# Changing an antibody against a DUF1795 protein

The target is a DUF1795 domain-containing protein from Bacillaceae.

Target sequence (residues unprefixed): MLDEVDRTNFNVLVESLPEEMTLDEYISLATSNTGFEYLSNENYTVDGQEWNEVVSLNHQEGTKLNQRTFMIGTDVYIFSYASLPENYDKHIEVFESITDSVAIQ

Starting antibody Fv (heavy chain H:, light chain L:, each numbered sequentially): VH: EVQLVESGGGLVQPGGSLRLSCAASGFGFFDNSMHWVRQAPGKGLEWVGALYSSGTEEYNSNLKSRFTISRDTSKNTVYLQMNSLRAEDTAVYYCARAVWWGFFYLFVYWGQGTLVTVSS VL: DIQMTQSPSSLSASVGDRVTITCRASESIEHSVSWYQQKPGKAPKLLIYNALFRRSGVPSRFSGSGSGTDFTLTISSLQPEDFATYYCKQDYSDPATFGQGTKVEIK

Structure prediction before any mutation:
Amino acid sequence: MLDEVDRTNFNVLVESLPEEMTLDEYISLATSNTGFEYLSNENYTVDGQEWNEVVSLNHQEGTKLNQRTFMIGTDVYIFSYASLPENYDKHIEVFESITDSVAIQ
Amino acid sequence: EVQLVESGGGLVQPGGSLRLSCAASGFGFFDNSMHWVRQAPGKGLEWVGALYSSGTEEYNSNLKSRFTISRDTSKNTVYLQMNSLRAEDTAVYYCARAVWWGFFYLFVYWGQGTLVTVSS
Amino acid sequence: DIQMTQSPSSLSASVGDRVTITCRASESIEHSVSWYQQKPGKAPKLLIYNALFRRSGVPSRFSGSGSGTDFTLTISSLQPEDFATYYCKQDYSDPATFGQGTKVEIK
Repeated sequence: MLDEVDRTNFNVLVESLPEEMTLDEYISLATSNTGFEYLSNENYTVDGQEWNEVVSLNHQEGTKLNQRTFMIGTDVYIFSYASLPENYDKHIEVFESITDSVAIQ
Repeated sequence: EVQLVESGGGLVQPGGSLRLSCAASGFGFFDNSMHWVRQAPGKGLEWVGALYSSGTEEYNSNLKSRFTISRDTSKNTVYLQMNSLRAEDTAVYYCARAVWWGFFYLFVYWGQGTLVTVSS
Repeated sequence: DIQMTQSPSSLSASVGDRVTITCRASESIEHSVSWYQQKPGKAPKLLIYNALFRRSGVPSRFSGSGSGTDFTLTISSLQPEDFATYYCKQDYSDPATFGQGTKVEIK
């Protein structure tokens, strides 16, 4: 009872690539050997910026993930949302709102 | 800041048992796995096993019958129970936390290690 | 299990030298290799992941390359603080396996 921790988490990571690659090339590389069950993998556009969204299940950890990624030059911006599957729907709209609101100047 | 602190190492006779602890702090209760990695004196790193947040356990096949990983989530602590210890189990034992670094599952956080010596 | 074979097992070099350490996997692991630096009495520290990507805060003199079965860690201009043992680790499949290590000594 005391420890009904929701365990939902999201974060942002910026990677600087050693060489340019397309968003599709990066996502293909990044997802090729995770051991996850991928539920969806789709590109979309917000304010002229191309993004990728992958939704996956990590069976080893028992989590569901939503990861949204865009690139500027060689910089990759990765927004990751992870939760227990039963908690996924509770907070996903906050994650979607935050990532949809990212301003790129 | 994430910290991992191993404890419970020491001198034990062959055939004995020892339980190591890995206490985590500075980190929310995320569903990341905890791994044990050991290093015999003057030797390389050897993976011992993992306990995933799903409860799934995996072990180095050479150690599976003698070693068990467990956790107490109320204490944010992972344990390595070692039984039927042998001289070749002498090593520094590290706990490591695998985290998602972007899309990559990596051993980013390591404890300082605790020495286990198995000797008569 | 996937075996990781490093070479050389040790080397000595001068400050400013280019140092190259190689790692060979027993089967193709695509780009799924990470490189760790370990100093005496300390835990390993992640330097390079997915063969190519440098962890934030790692000096730019460290770089990784390779794919398939052959991988390389390069230190472009060796510094005194780079004295350490370096390990590759395959991230392709369980169980995780490490190379045997390469000890780098500064002349």

All structures and effects described here are computed predictions about the interface, not measurements.

## Round 1

Problem: With H:Ser53Asn + L:Phe53Leu, is predicted binding tightened or loosened?

Solution: Seemingly neither, so the starting antibody remains the working design. In CDR-H2, asparagine keeps a backbone hydrogen bond to Glu61, loses serine's other bonds there and gains one to Arg7. In CDR-L2, phenylalanine rests against Leu17, Pro18, Tyr26 and Leu29, whereas the smaller leucine only grazes that area. Gains and losses may cancel.

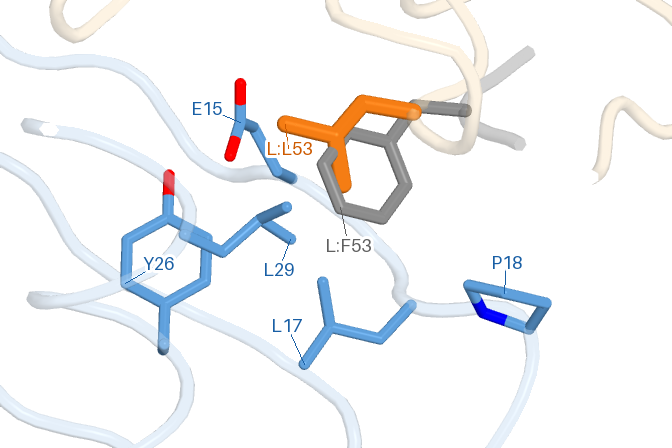
L:Phe53Leu near Leu17, Pro18, Tyr26 and Leu29, with the old side chain gray, the new one orange and target residues blue. Each close-up shows one of several predicted models, with close polar atoms joined by dashes; the text follows the consensus of the predictions, so the two can differ.

## Round 2

Problem: Is H:Ser33Tyr + L:Tyr49Phe likely to strengthen binding?

Solution: No, it probably weakens it. The variant cannot be placed reliably on the target. H:Ser33 in CDR-H1 had hydrogen-bonded to Glu61, and framework residue L:Tyr49 to Glu15. Tyrosine may be too bulky for the first site, while phenylalanine lacks the hydroxyl for the second.

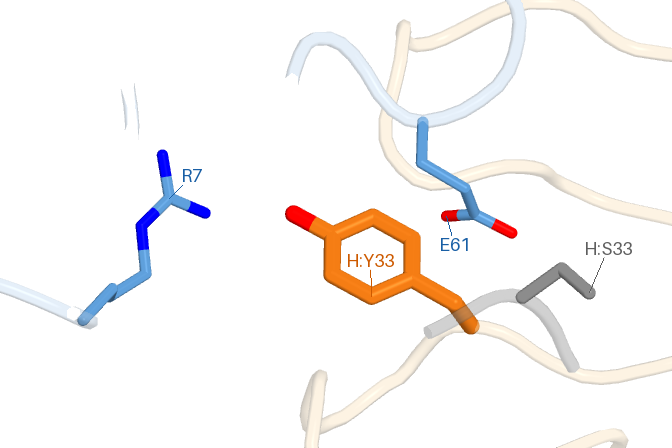
H:Ser33Tyr laid onto the earlier pose, near Arg7 and Glu61.

## Round 3

Problem: Does H:Asp31Ser + H:Thr56Ile make the binder less effective in the model?

Solution: No, more effective, and this becomes the working design. Serine in CDR-H1 gives up aspartate's salt bridge to Arg7 and just brushes Glu61. Isoleucine in CDR-H2 skims His59 and Gln60, where threonine had no lasting contact. H:Trp100 gains contact with Thr34, while L:Asp94 loses its bond to Gln60. These contacts do not clearly explain the gain, though removing a negative charge near Glu61 may help.

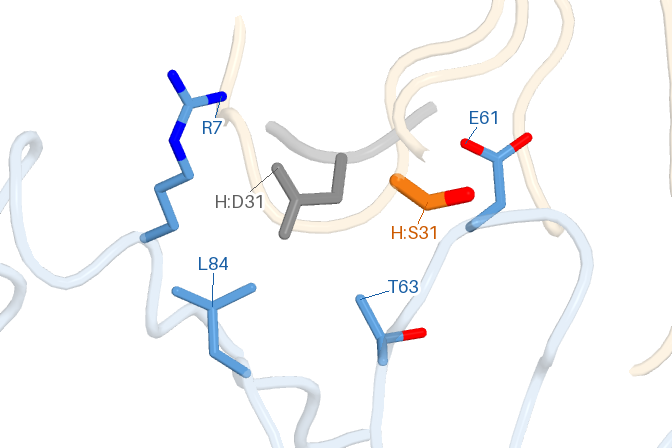
H:Asp31Ser near Arg7 and Glu61.

## Round 4

Problem: How would binding shift with H:Gly102Thr + L:Leu52Val?

Solution: It would likely weaken greatly. No dependable pose emerges. H:Gly102 in CDR-H3 had bonded to Gln67 through its backbone, a close approach that branched threonine may obstruct. In CDR-L2, the shorter valine may miss the contact leucine made with Pro18.

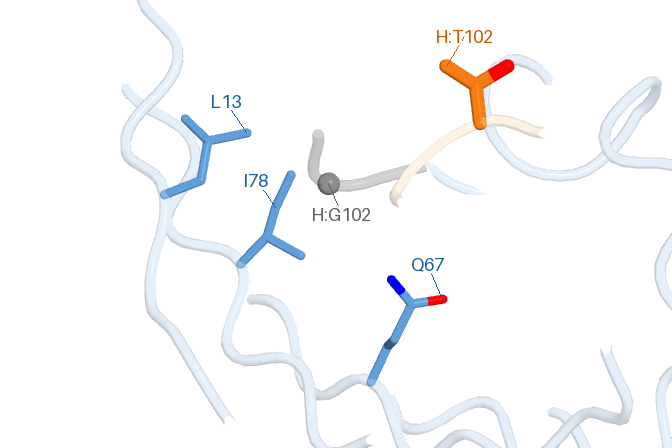
H:Gly102Thr laid onto the earlier pose, near Leu13, Gln67 and Ile78.

## Round 5

Problem: Is the H:Gly28Pro + H:Phe103Pro variant expected to hold the target as well as before?

Solution: No, far less well. Its placement is uncertain. H:Gly28 only grazed Asn9, but H:Phe103 nestled among Tyr26, Ile27, Ala30, Thr31, Val54, Gln67 and Ile78. Losing that ring from a largely hydrophobic pocket is a plausible cause, though either proline could distort its loop.

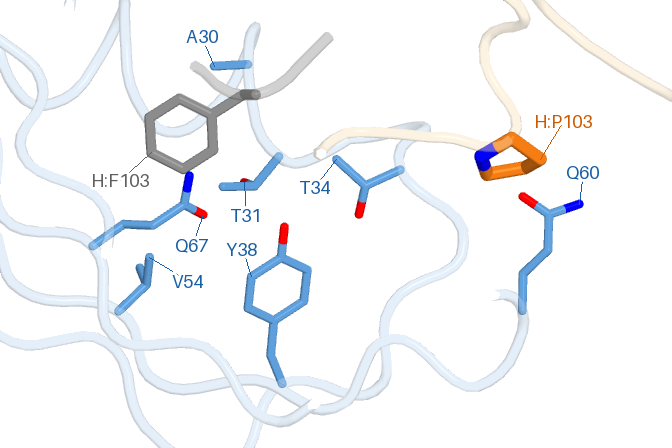
H:Phe103Pro laid onto the earlier pose, near Ala30, Thr31, Val54 and Gln67.

## Round 6

Problem: Does H:Phe29His + L:Ser32Asp tighten or loosen modelled binding?

Solution: Neither, by the look of it, and the working design stands. H:His29 brushes Arg7 much as phenylalanine brushed Asn9. In CDR-L1, aspartate preserves serine's hydrogen bond to Asn33, suggesting that either small polar residue serves. H:Trp100 loses contact with Thr34.

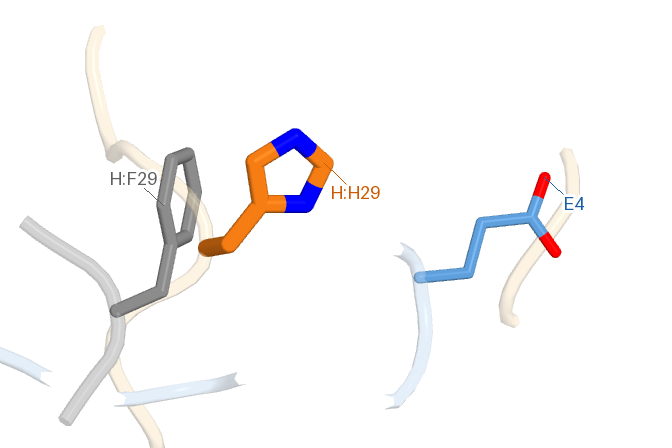
H:Phe29His near Glu4.

## Round 7

Problem: Is H:Ser54Tyr + L:Tyr92Asn likely to strengthen binding?

Solution: No, it probably weakens it. H:Tyr54 lies against Glu61, Gly62 and Leu84 but forfeits serine's hydrogen bond to the Gln60 backbone. In CDR-L3, asparagine replaces ring contact with a hydrogen bond to Asn33. L:Asp94 regains Gln60, but H:Trp100 leaves Thr34 and H:Arg71 approaches the like-charged Arg7. The lost serine bond and this repulsion may outweigh the gains.

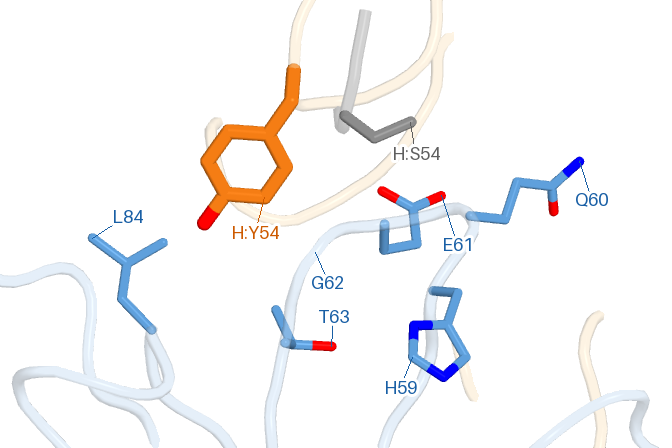
H:Ser54Tyr near Gln60, Glu61, Gly62 and Leu84.

## Round 8

Problem: Does H:Tyr52His + H:Ser54Asp render the binder less effective?

Solution: Yes, it is predicted to be less effective. Histidine retains tyrosine's contact with Gln60 and adds a bond to its backbone. Aspartate loses serine's bond to that backbone and only skims Glu61, Gly62 and Leu84. A negative charge beside Glu61 may add to the cost.

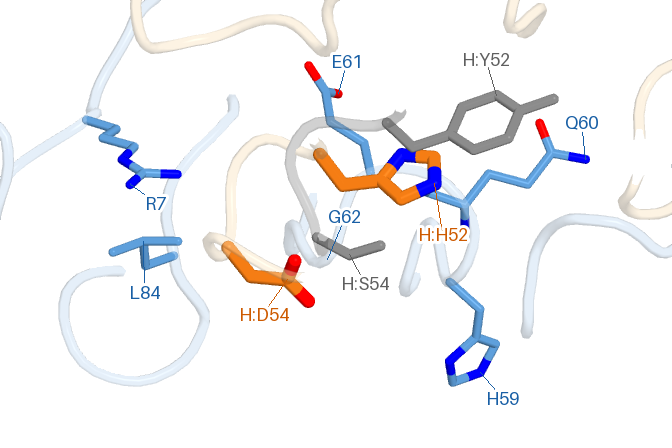
H:Tyr52His + H:Ser54Asp near Gln60, Glu61 and Gly62.

## Round 9

Problem: How would binding shift if the binder took on H:Ser54Leu + H:Phe104Gly?

Solution: It would likely weaken sharply. The model finds no trustworthy arrangement. Leucine has no hydroxyl to replace serine's at the Gln60 backbone. Glycine removes the ring that rested on Ala30 and may make CDR-H3 too flexible.

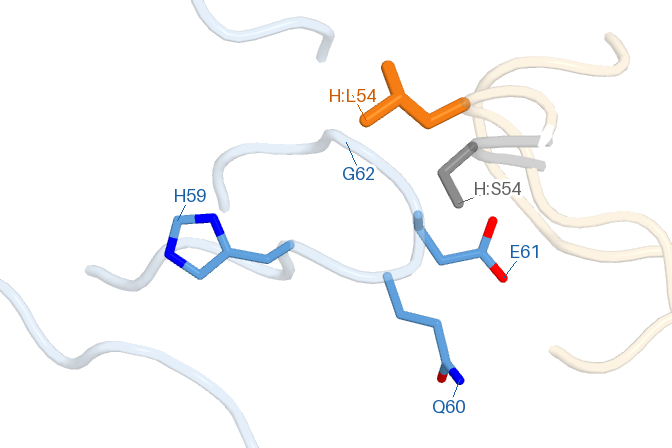
H:Ser54Leu near His59, Gln60 and Glu61.

## Round 10

Problem: Does the H:Ser33Asn + H:Tyr52Leu variant still hold on as well in the model?

Solution: No, much less well. The complex has no reliable pose. H:Ser33 had bonded to Glu61 and H:Tyr52 had leaned on Gln60, so both changes affect the grip on one target loop. Asparagine, like tyrosine earlier, may be too large at position 33.

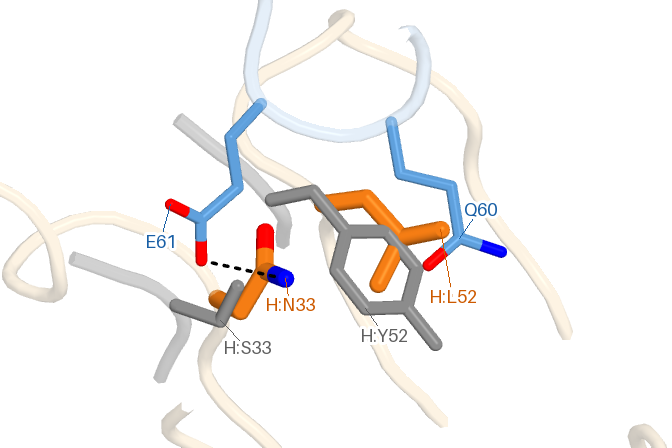
H:Ser33Asn + H:Tyr52Leu near Gln60 and Glu61.

## Round 11

Problem: With H:Gly28Gln + H:Phe104His, is predicted binding tightened or loosened?

Solution: Tightened, by the look of it, and both changes are carried forward. H:Gln28 makes no lasting contact, where glycine had grazed Asn9. H:His104 exchanges phenylalanine's contact with Ala30 for a hydrogen bond to Glu15, which L:Tyr49 gives up. H:Phe103 gains Thr34 and L:Phe53 gains Glu15 and Ser16, while H:Ser54 slips from Glu61 and L:His31 from Leu29. A polar ring may suit this acidic neighborhood, though its effect is not isolated.

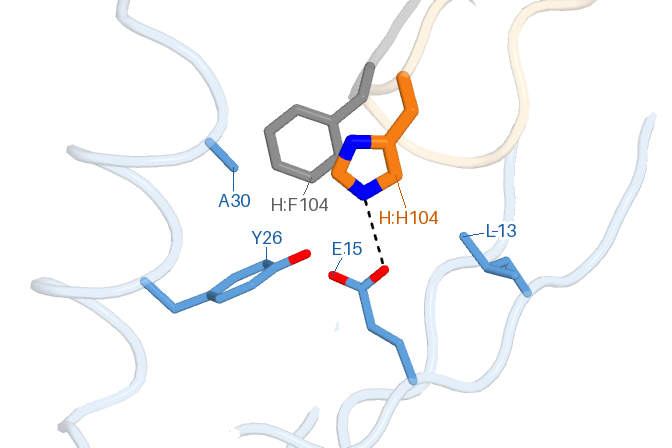
H:Phe104His near Glu15, Tyr26 and Ala30.

## Round 12

Problem: Is H:Ser53Gly + H:Trp100Leu likely to strengthen binding?

Solution: Yes, likely, and this is the new working design. Glycine bonds to Glu61 through its backbone in place of serine's side chain. In CDR-H3, leucine meets Leu65, whereas tryptophan lay against Thr34 and Phe36. The pose shifts: H:Ser33 and H:Ser54 gain backbone bonds to Glu61, and H:Tyr105 settles against Phe36. H:Phe103 leaves Thr34 and Val54, and H:His104 loses its Glu15 bond. Smaller side chains may let the Glu61 loop seat more closely.

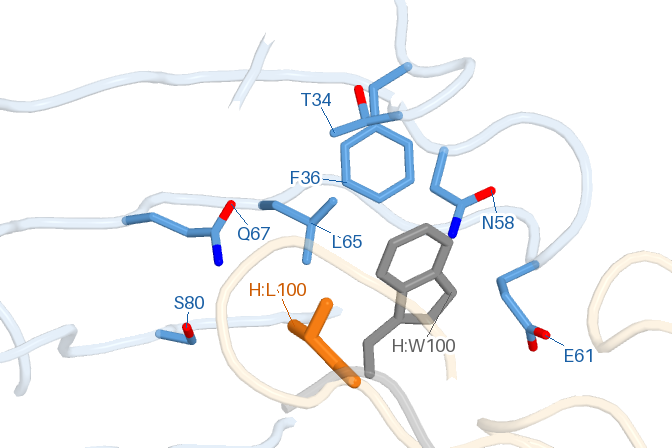
H:Trp100Leu near Thr34, Phe36 and Leu65.

## Round 13

Problem: Does H:Phe30Ser + H:Phe103Tyr make the binder less effective?

Solution: No, it is predicted to be about equally effective, so neither change is kept. Position 30 trades contact with Arg7 for Asn9. H:Tyr103 keeps phenylalanine's pocket contacts, adds Ile27 and hydrogen-bonds to Thr69, while H:His104 bonds to the Ala30 backbone. The pocket apparently has room for a hydroxyl.

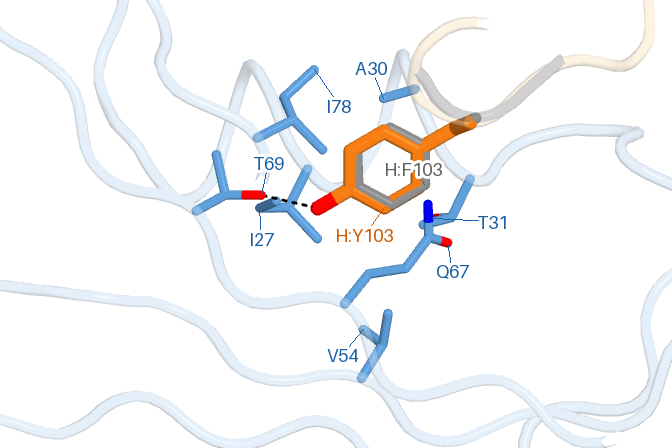
H:Phe103Tyr near Ile27, Thr69 and Ile78.

## Round 14

Problem: How would binding shift with H:Asn32Tyr + H:Gly53Arg?

Solution: It would likely weaken greatly. Tyrosine loses asparagine's backbone bond to Glu61 and finds no stable partner. Arginine bonds to the Glu61 backbone, but presses against the like-charged Arg7. H:Tyr105 loses a bond to Asn58, although H:His104 gains Ala30 and L:Phe53 gains Leu29. Crowding and repulsion may both contribute.

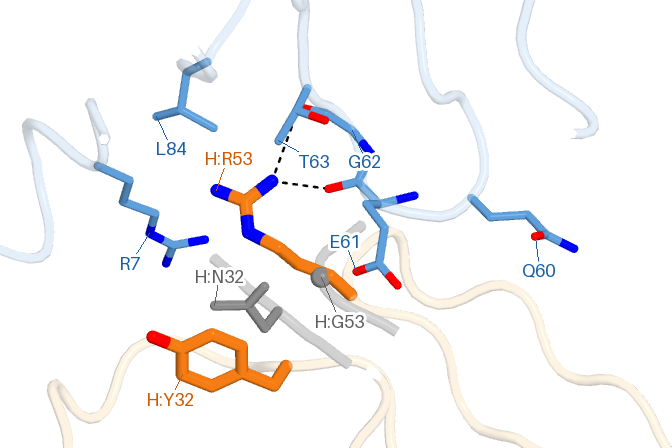
H:Asn32Tyr + H:Gly53Arg near Arg7, Gln60 and Glu61.

## Round 15

Problem: Is the H:Ser33Gly + L:Asp94Tyr variant expected to hold on as well as before?

Solution: Yes, about as well, and the working design stays. Glycine loses serine's side-chain bond to Glu61 but keeps the backbone one. In CDR-L3, tyrosine bonds to Gln60 as aspartate did and also rests against it, while H:Tyr52 gains contact with Glu61. Small size may matter more than the hydroxyl at position 33.

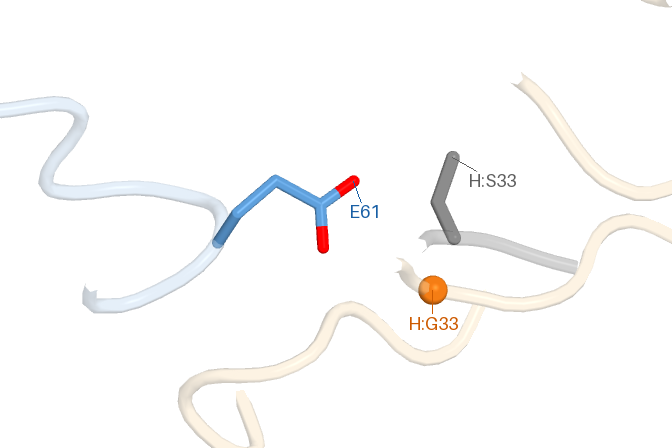
H:Ser33Gly near Glu61.

## Round 16

Problem: Does H:Phe103Tyr + L:Asp94Glu tighten or loosen modelled binding?

Solution: Seemingly neither, so the pair is set aside. Tyrosine again adds Ile27 and the Thr69 bond, and glutamate preserves the bond to Gln60. H:His104 gains Ala30 and L:Phe53 gains Leu29, but H:Ser33 and H:Ser54 lose backbone bonds to Glu61, perhaps offsetting the gains.

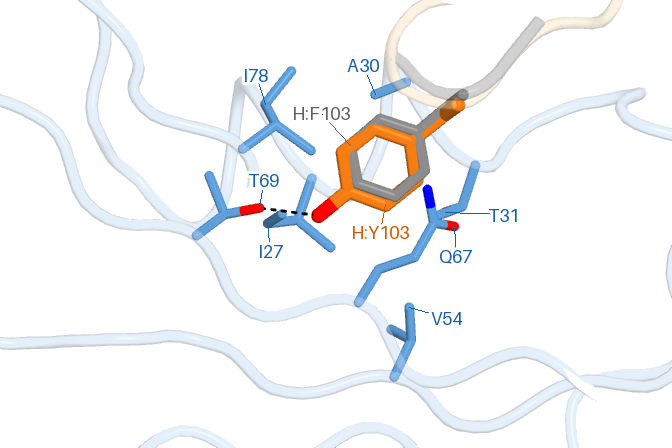
H:Phe103Tyr near Ala30, Thr69 and Ile78.

## Round 17

Problem: Is H:Asn32Met + H:Leu100Asn likely to strengthen binding?

Solution: No, it probably weakens it greatly. Methionine retains the backbone bond to Glu61. H:Asn100 only brushes Phe36, Asn58 and Leu65, giving up leucine's snug contact with Leu65. H:Gly53 loses its Glu61 bond, H:Tyr105 switches its bond from Asn58 to Glu61, and H:Phe103 regains Val54. A polar amide probably suits this oily patch poorly, though methionine may share responsibility.

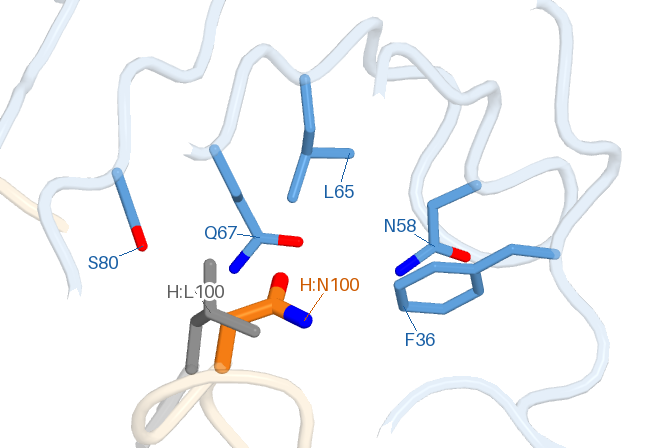
H:Leu100Asn near Phe36, Asn58 and Leu65.

## The final design

The best design comes from round 12 and is predicted to bind far better than the start. It carries H:Gly28Gln + H:Asp31Ser + H:Ser53Gly + H:Thr56Ile + H:Trp100Leu + H:Phe104His.

Final sequence: VH: EVQLVESGGGLVQPGGSLRLSCAASGFQFFSNSMHWVRQAPGKGLEWVGALYGSGIEEYNSNLKSRFTISRDTSKNTVYLQMNSLRAEDTAVYYCARAVLWGFHYLFVYWGQGTLVTVSS VL: DIQMTQSPSSLSASVGDRVTITCRASESIEHSVSWYQQKPGKAPKLLIYNALFRRSGVPSRFSGSGSGTDFTLTISSLQPEDFATYYCKQDYSDPATFGQGTKVEIK

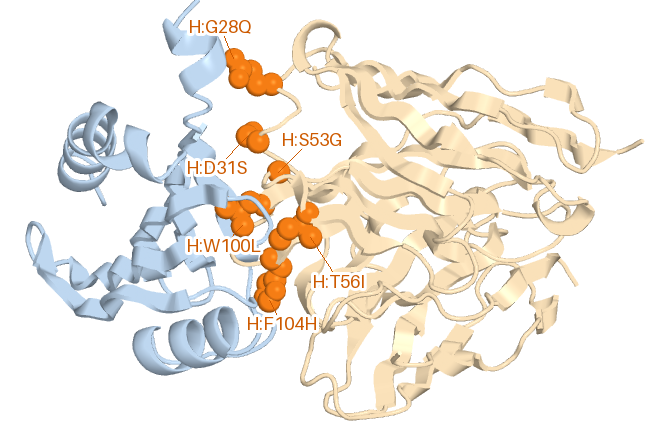
The final complex, with the target pale blue, the binder pale orange and side chains that differ from the start as orange spheres.

## What this target wants

Because changes came in pairs, individual preferences are inferences. At the target's His59–Glu61 loop, the predictions favor compact residues and backbone hydrogen bonds: asparagine at H:32, serine or glycine at H:33, glycine at H:53 and serine at H:54, with H:Tyr52 against Gln60.

In CDR-H3, they favor leucine at H:100 against Leu65, glycine at H:102 beside Gln67, and phenylalanine or tyrosine at H:103 among Tyr26, Ala30, Thr31 and Ile78. H:Trp101 covers Leu13, and H:Tyr105 meets Phe36 and Asn58. The light chain adds hydrogen bonds from L:Tyr49 to Glu15, L:32 to Asn33 and L:94 to Gln60, with some side-chain freedom at the last two.

The predictions argue against bulk at H:33 or H:54, positive charge near Arg7, added negative charge beside Glu61, a small polar residue at H:100, and replacing H:Gly102 or removing the ring at H:103.